# A nanobody against a molybdopterin synthase sulfur carrier subunit

The target is the sulfur carrier subunit of molybdopterin synthase from Planctomycetota, or possibly one domain of it.

Target sequence: MNIRVIISGRHYDQLGHVPGELSLEEGASVDEALGVIQAALPEGNRLPPSCLVAVSGQHLGTLASHQERTLTEGDELVVIAPVAGG

Starting nanobody: QVKLEESGGGLVQAGRSLRLSCAASEHIGDNKILGWFRQAPGKERESVAVILWGGGITSYADSVKGRFTISRDNAKKTLYLQMNSLKPEDTAVYYCAARDISGDSWYSWGQGTQVTVSS

Predicted starting complex, target first:
């Protein structure tokens, strides 16, 4: 099954290698998808722990601390990265 | 720490196919992410494709989507990269590496296998 991935943040959009879609098996979790997304970033880049995480409109919390859920076909995983200032 | 060894590279004409293998020295846990990377002369190493070992979640670089397929065989402890419709721009040394799902760095880089695509 496939899900859409949106990573919002000017820095991460400009890297040119941000996953827009993941292929996964039935029953895959948000944590598993987030792990693969972070692994797919260019070397030396990572999402800050304070990123907001939502799935198909359901706010789950932050990358560091969020509710877990199972992904289903057509889900949209949204990660909102903070503006650089850190 | 797992050791990884790449194989299957070679010289191939543009438009043709090649399959790379990456053999692991020990069992790969479900929470490991394995990846294929490549480095052309004078360029930075770039991610090509990654896969979560336990769940099969995959992601591809835009430049290879639709042409390359990453897969794994848990029983053989082997990661694969099927490369179809090869282009001269795919010429590089290809590496495999591992990463923990919650980690922030890649490890166990092999020596690499050369893929050369002629026009």
């Amino acid at each position: 099954m496939n899900i859409r991935v949106i990573i919002s943040g000017r820095h991460y959009d400009q890297l040119g290698h941000v996953p827009g879609e993941l292929s996964l098996e039935e029953g895959a979790s948000v944590d598993e998808a987030l792990g693969v997304i972070q692994a797919a970033l260019p070397e030396g880049n990572r999402l800050p722990p304070s990123c907001l995480v939502a799935v198909s409109g359901q706010h789950l919390g932050t990358l560091a601390s969020h509710q877990e859920r199972t992904l289903t076909e057509g889900d949209e995983l949204v990660v909102i990265a903070p503006v650089a200032g850190g | 720490q797992v050791k990884l060894e790449e194989s299957g590279g070679g010289l191939v004409q543009a438009g043709r196919s090649l399959r790379l293998s990456c053999a692991a020295s020990e069992h790969i846990g479900d929470n490991k992410i394995l990846g294929w990377f490549r480095q052309a002369p004078g360029k930075e190493r770039e991610s090509v494709a990654v896969i979560l070992w336990g769940g099969g979640i995959t992601s591809y670089a835009d430049s290879v989507k639709g042409r390359f397929t990453i897969s794994r065989d848990n029983a053989k402890k082997t990661l694969y990269l099927q490369m179809n419709s090869l282009k001269p721009e795919d010429t590089a040394v290809y590496y495999c590496a591992a990463r923990d799902i919650s980690g922030d760095s890649w490890y166990s880089w092999g020596q690499g296998t050369q893929v050369t695509v002629s026009s």

The site covers a helix (target Asp31 to Ala40), a strand (Glu21 to Leu24) and nearby loops. Numbering runs sequentially along each chain, without an antibody scheme. All structures and binding changes here are computed by modelling each variant's interface, and none is measured.

Each mutant is built on and compared with the template, the best design so far. Mutated residues belong to the nanobody, and the residues they touch belong to the target.

## The target's strand and helix

Q: Thr58, in CDR2, makes a backbone hydrogen bond with target Ser23. Does Thr58Tyr do anything to binding?

A: Not really; the prediction is about neutral, so the template stays. Tyrosine keeps the bond and packs against Ser23, to no clear benefit here.

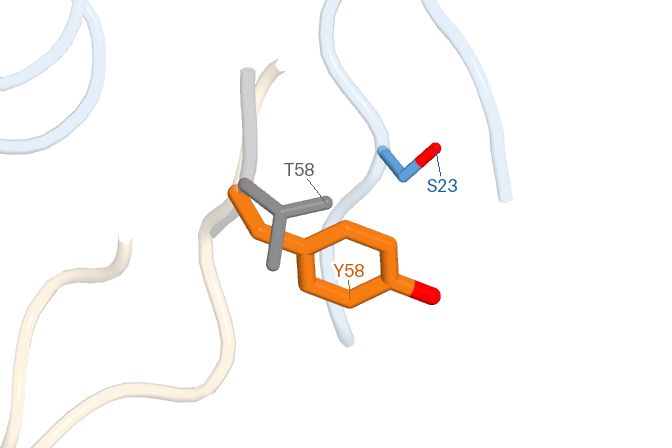
Thr58Tyr beside target Ser23, with the old side chain gray, the new one orange and target residues blue. Here and below, any dashes link polar atoms that lie close in one sampled model; a bond that most other predictions lack is treated as absent in the text.

Q: Ile33 in CDR1 rests on target Val36 and Ala39, and Arg99 in CDR3 on Ala39. Claim: Ile33Phe+Arg99Lys binds better. Agree or disagree?

A: Disagree; predicted binding is far worse, with no reliable placement on the target. Phenylalanine may crowd the helix, but either mutation could be responsible.

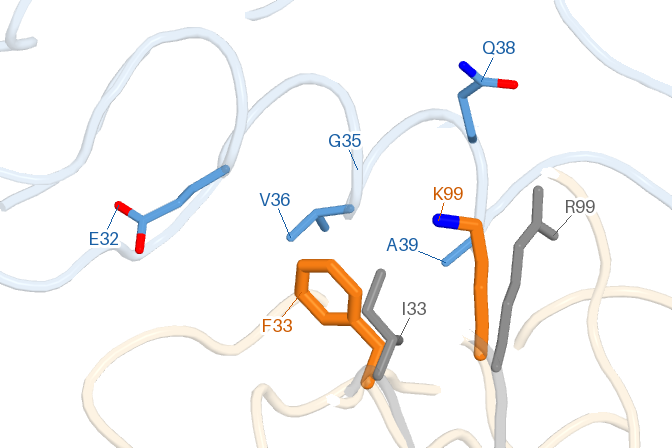
Ile33Phe+Arg99Lys near target Val36 and Ala39.

Q: Ile57 packs against target Leu22, Leu24, Ala28, Glu32 and Val36, beside Thr58's bond to Ser23. Is Ile57Glu+Thr58Ala likely to hurt?

A: Yes, it is predicted to hurt badly, leaving no dependable complex. A negative charge probably suits this greasy patch beside Glu32 poorly, though alanine may contribute.

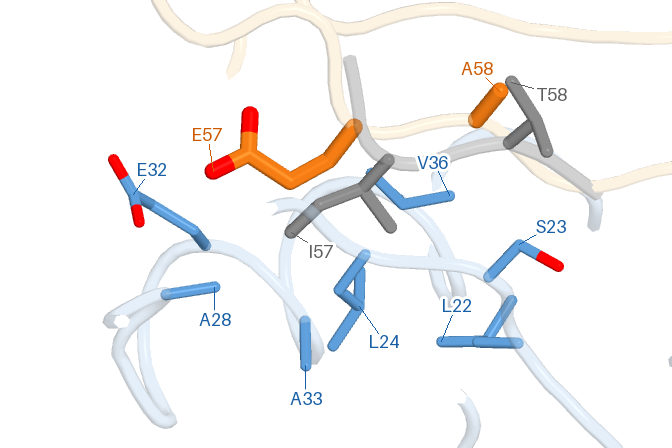
Ile57Glu+Thr58Ala with target Leu22, Ser23, Leu24, Glu32 and Val36.

Q: Ser59 only grazes target Pro19, Leu22, Val36 and Ala40. What is the net effect of Ser59Thr?

A: A predicted gain, and this becomes the template. Threonine packs against Pro19 and Leu22 and hydrogen bonds to Glu21's backbone, its extra methyl probably improving the fit. Binder Lys65 gains a salt bridge to Glu21, while binder Phe37 leaves Glu43.

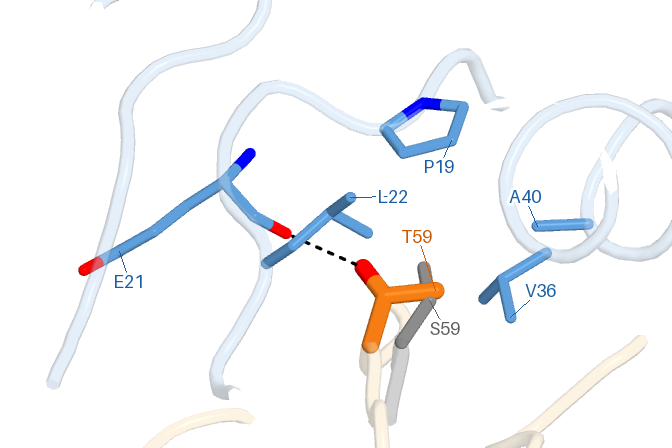
Ser59Thr with target Pro19, Glu21 and Leu22.

Q: Thr58 bonds to target Ser23, and Trp106 in CDR3 lies against Ala39. Does Thr58Asn+Trp106Leu change binding?

A: Yes, it greatly weakens predicted binding. Asparagine keeps the backbone bond, but leucine has no lasting contact, and binder Ser47 and Val50 settle against the helix's end. Losing the broad tryptophan ring is a plausible cause, untested alone.

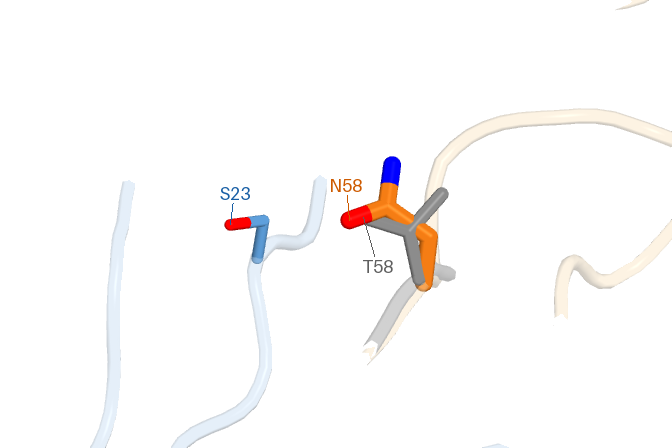
Thr58Asn beside target Ser23.

## CDR2 and the rim of the site

Q: Gly56 brushes target Ser23, while Ser102 in CDR3 has no stable partner. Claim: Gly56Asn+Ser102Tyr binds better. Agree or disagree?

A: Agree; it is predicted to bind better and becomes the template. Tyrosine packs on and hydrogen bonds to Asp31, asparagine only skims Ser23, Leu24 and Glu25, and binder Ile57 leaves Ala28. Tyrosine's reach may explain the gain, but the mutations are not separated.

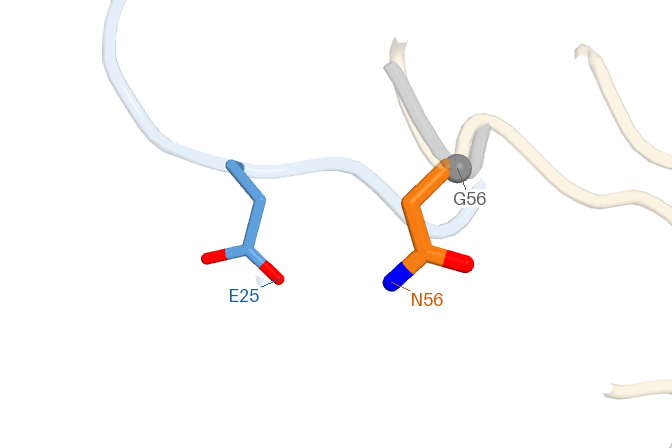
Gly56Asn near target Glu25.

Q: Ile33 covers target Val36 and Ala39; Ile57 covers Leu22, Leu24, Glu32 and Val36. Would Ile33Val+Ile57Val hurt the interaction?

A: Yes, severely, according to the prediction. Val33 retains only Ala39, and Val57 only Leu24 and Val36. Binder Asn56 picks up Glu25, but Tyr102 stops packing on Asp31. The shorter side chains probably underfill the interface.

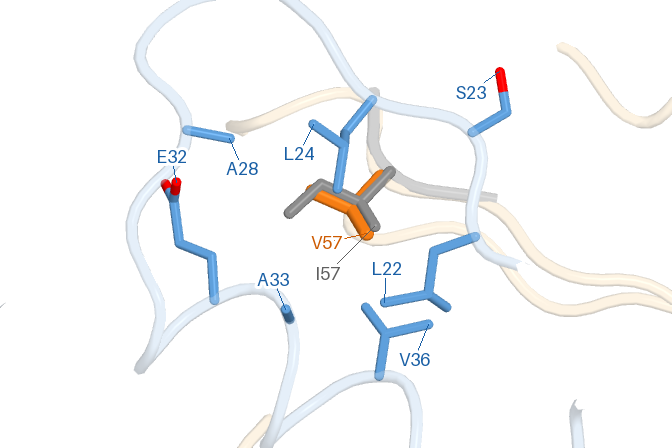
Ile57Val with target Leu22, Leu24, Glu32 and Val36.

Q: Thr58 still bonds to target Ser23's backbone. What is the net effect of Thr58Tyr on the present template?

A: A predicted gain, which is carried forward. Tyrosine again keeps the bond and packs on Ser23, and binder Val50 now meets Ala40. The same mutation was neutral earlier, so its value seems to depend on the intervening changes.

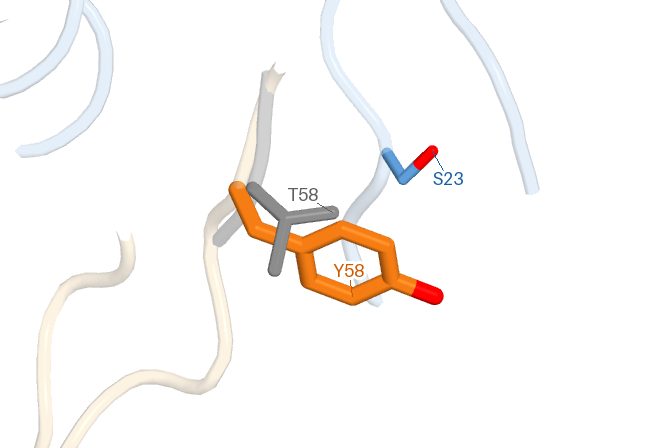
Thr58Tyr beside target Ser23.

## The helix face and its neighbours

Q: Val50, in CDR2, sits against target Ala40. Does Val50Ala affect binding?

A: Yes, predicted binding drops sharply. Alanine makes no steady contact, and binder Tyr102 loses its hydrogen bond to Asp31, although Arg99 gains one to Gln38's backbone. The smaller residue probably leaves a gap.

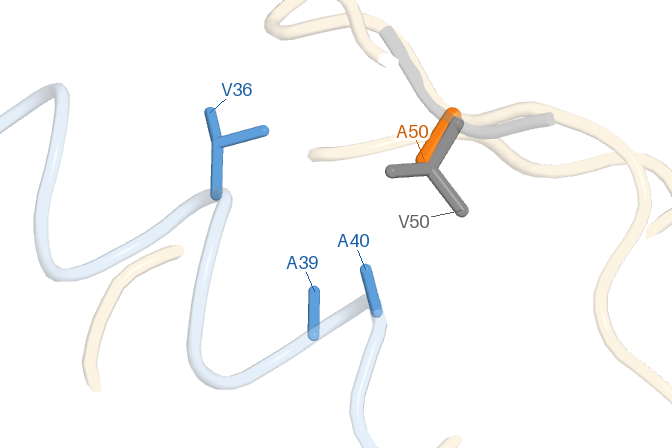
Val50Ala with target Val36, Ala39 and Ala40.

Q: Arg99 leans on target Ala39. Claim: Arg99Pro binds better. Agree or disagree?

A: Disagree; it is modelled as far worse. Proline hardly reaches Ala39, and the interface shifts: binder Ile33 trades Ala39 for Gly35, Ile101 leaves Glu32, and Tyr102 loses its bond to Asp31. New framework hydrogen bonds to target His17 and Ala40 do not compensate. Arginine's long side chain may help seat CDR3.

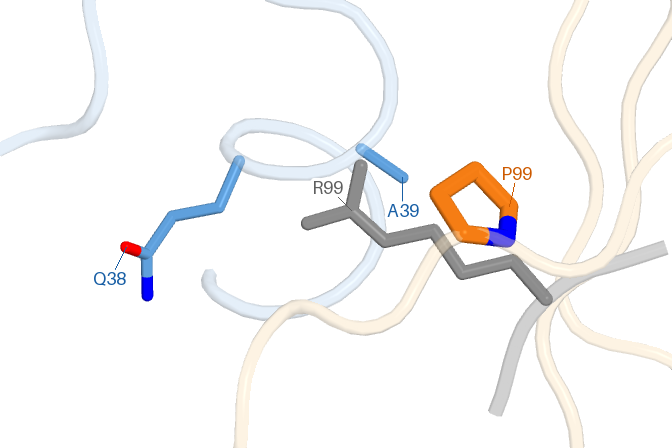
Arg99Pro near target Gln38 and Ala39.

Q: Ile57 now contacts target Leu24, Glu32, Ala33 and Val36, and Asp104 forms a salt bridge with Arg46. Is Ile57Phe+Asp104Tyr likely to hurt?

A: Yes, the predicted loss is large, and no convincing docked arrangement emerges. Phenylalanine may not fit between strand and helix, though the change at 104 could also matter.

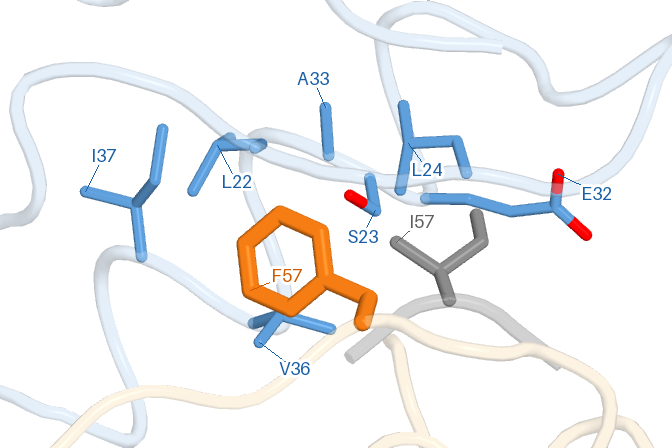
Ile57Phe with target Leu24, Glu32, Ala33 and Val36.

Q: Tyr58 bonds to and packs on target Ser23, as Tyr102 does with Asp31. What is the net effect of Tyr58Met+Tyr102Ser?

A: A predicted loss. Methionine preserves both interactions with Ser23, whereas serine has no steady contact. That points toward position 102 without proving it.

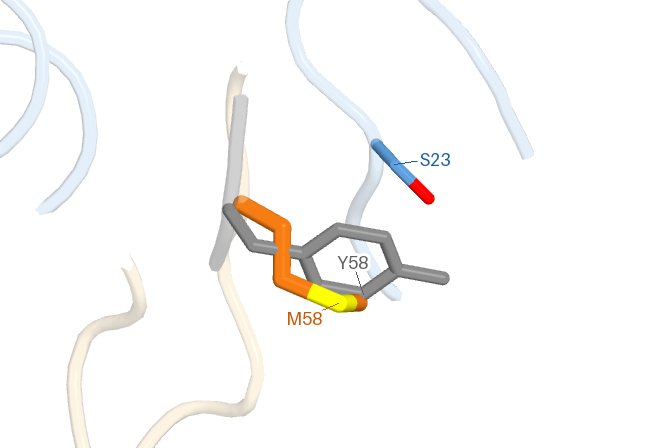
Tyr58Met beside target Ser23.

## Polar contacts and the packing beside them

Q: Asp104 pairs with target Arg46. Does Asp104Gly do anything to binding?

A: Not really; predicted binding is about the same, and the template stays. Glycine gives up the contact, so the salt bridge seems to add little, perhaps because water competes for both charges.

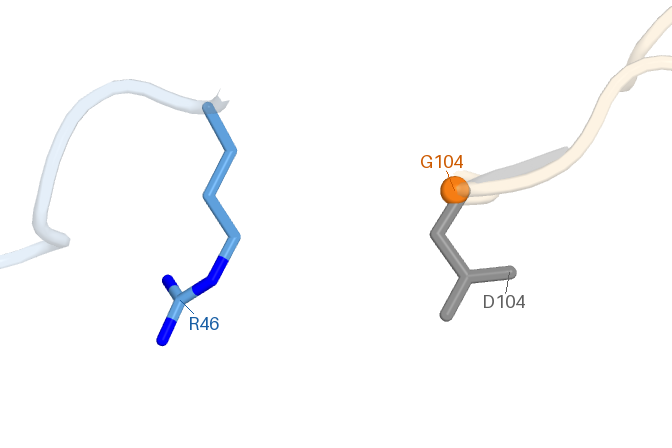
Asp104Gly near target Arg46.

Q: Thr59 engages target Pro19, Glu21 and Leu22, and Tyr102 holds Asp31. Claim: Thr59Ser+Tyr102Thr binds better. Agree or disagree?

A: Disagree; the prediction is far worse. Ser59 only brushes its neighbours and Thr102 finds no stable partner, while binder Asn56 gains Glu25. Both replacements are probably too small to maintain the contacts.

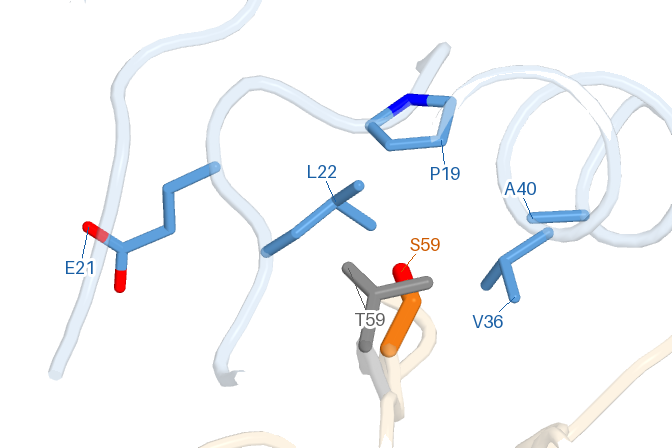
Thr59Ser with target Pro19, Glu21 and Leu22.

Q: Thr59 packs on target Pro19 and Leu22 and bonds to Glu21's backbone. Would Thr59Ser alone hurt?

A: Yes, it is expected to hurt greatly even with Tyr102 present. Serine loses the packing and the hydrogen bond, suggesting that threonine's methyl both fills space and positions the hydroxyl.

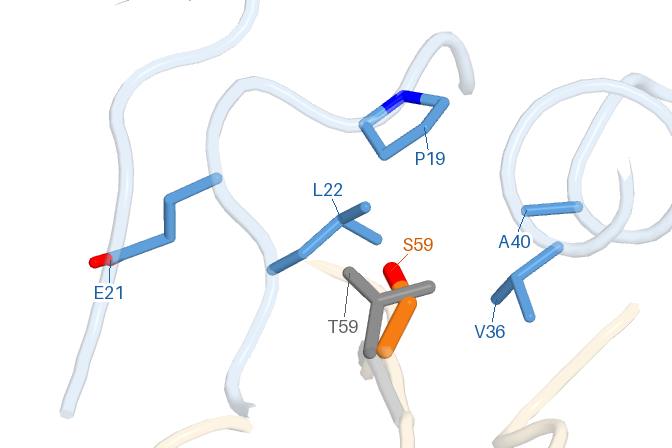
Thr59Ser with target Pro19, Glu21, Leu22 and Ala40.

Q: Leu52 rests on target Glu32, and Arg99 on Ala39. What is the net effect of Leu52Arg+Arg99Ile?

A: A large predicted loss. Arg52 packs on Glu32 and Val36 and forms a salt bridge with Glu32, but Ile99 only grazes Ala39 and Arg46. Binder Ile101 and Tyr102 lose their packing on the helix. Either mutation may be unseating CDR3.

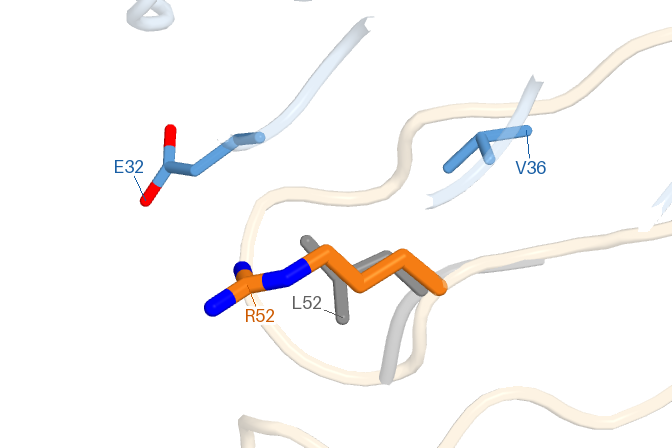
Leu52Arg with target Glu32 and Val36.

Q: Val50 packs against target Ala40. Does Val50Phe change binding?

A: Yes, it weakens modelled binding a great deal. The ring covers Ala39 and Ala40, and binder Asn56 gains Glu25, but binder Arg45 loses its salt bridge to Glu43. Since alanine also fares badly, this spot appears to need a medium-sized side chain.

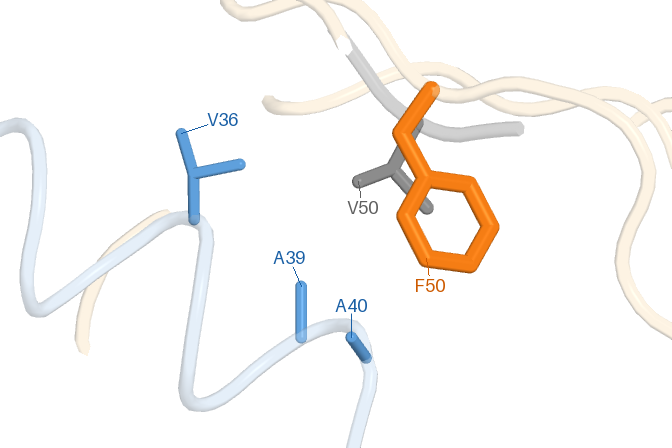
Val50Phe with target Val36, Ala39 and Ala40.

Q: Tyr58 lies against target Ser23 and bonds to its backbone. Claim: Tyr58Asp binds better. Agree or disagree?

A: Disagree; it is predicted to bind worse. The backbone bond survives but the packing goes. A short, negative side chain probably offers little to this acidic neighbourhood.

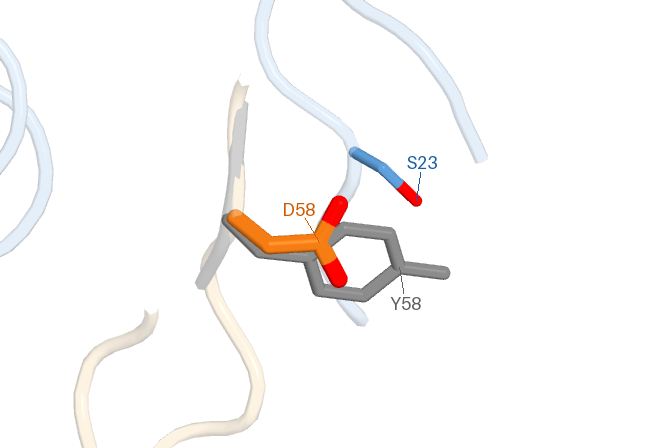
Tyr58Asp beside target Ser23.

## The whole interface

The best design carries Gly56Asn+Thr58Tyr+Ser59Thr+Ser102Tyr. It is predicted to bind far better than the start, with a confidently modelled interface.

Final nanobody: QVKLEESGGGLVQAGRSLRLSCAASEHIGDNKILGWFRQAPGKERESVAVILWGGNIYTYADSVKGRFTISRDNAKKTLYLQMNSLKPEDTAVYYCAARDIYGDSWYSWGQGTQVTVSS

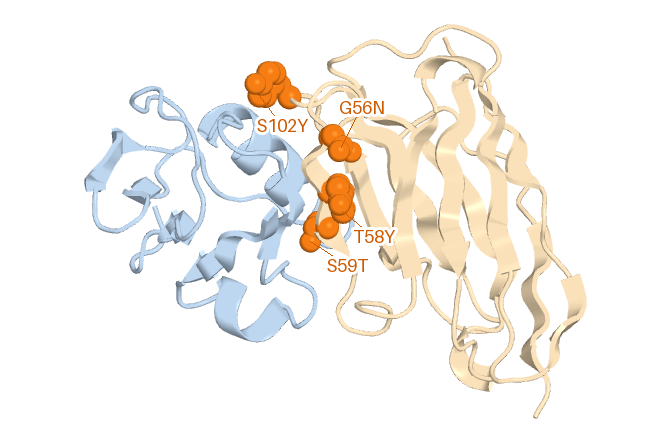
The final complex, with the target pale blue, the binder pale orange and the side chains that differ from the start as orange spheres.

Along the target's strand, the predictions favor threonine at binder position 59, packing on Pro19 and Leu22 while bonding to Glu21. At 58 they favor a backbone bond to Ser23, with tyrosine adding packing once the other changes are present.

Against the helix, they favor closely fitted side chains: Val50 on Ala40 and Arg99 on Ala39. Binder Ile33, Leu52, Ile57 and Trp106 also look worth keeping, and Tyr102 supplies reach to Asp31, although these positions were only changed in pairs.

The predictions argue against shrinking 59, making 50 much smaller or larger, and placing proline at 99 or aspartate at 58. Salt bridges are no sure route to improvement: the one to target Arg46 appears dispensable, and a new one to Glu32 does not rescue a mutant that loses packing.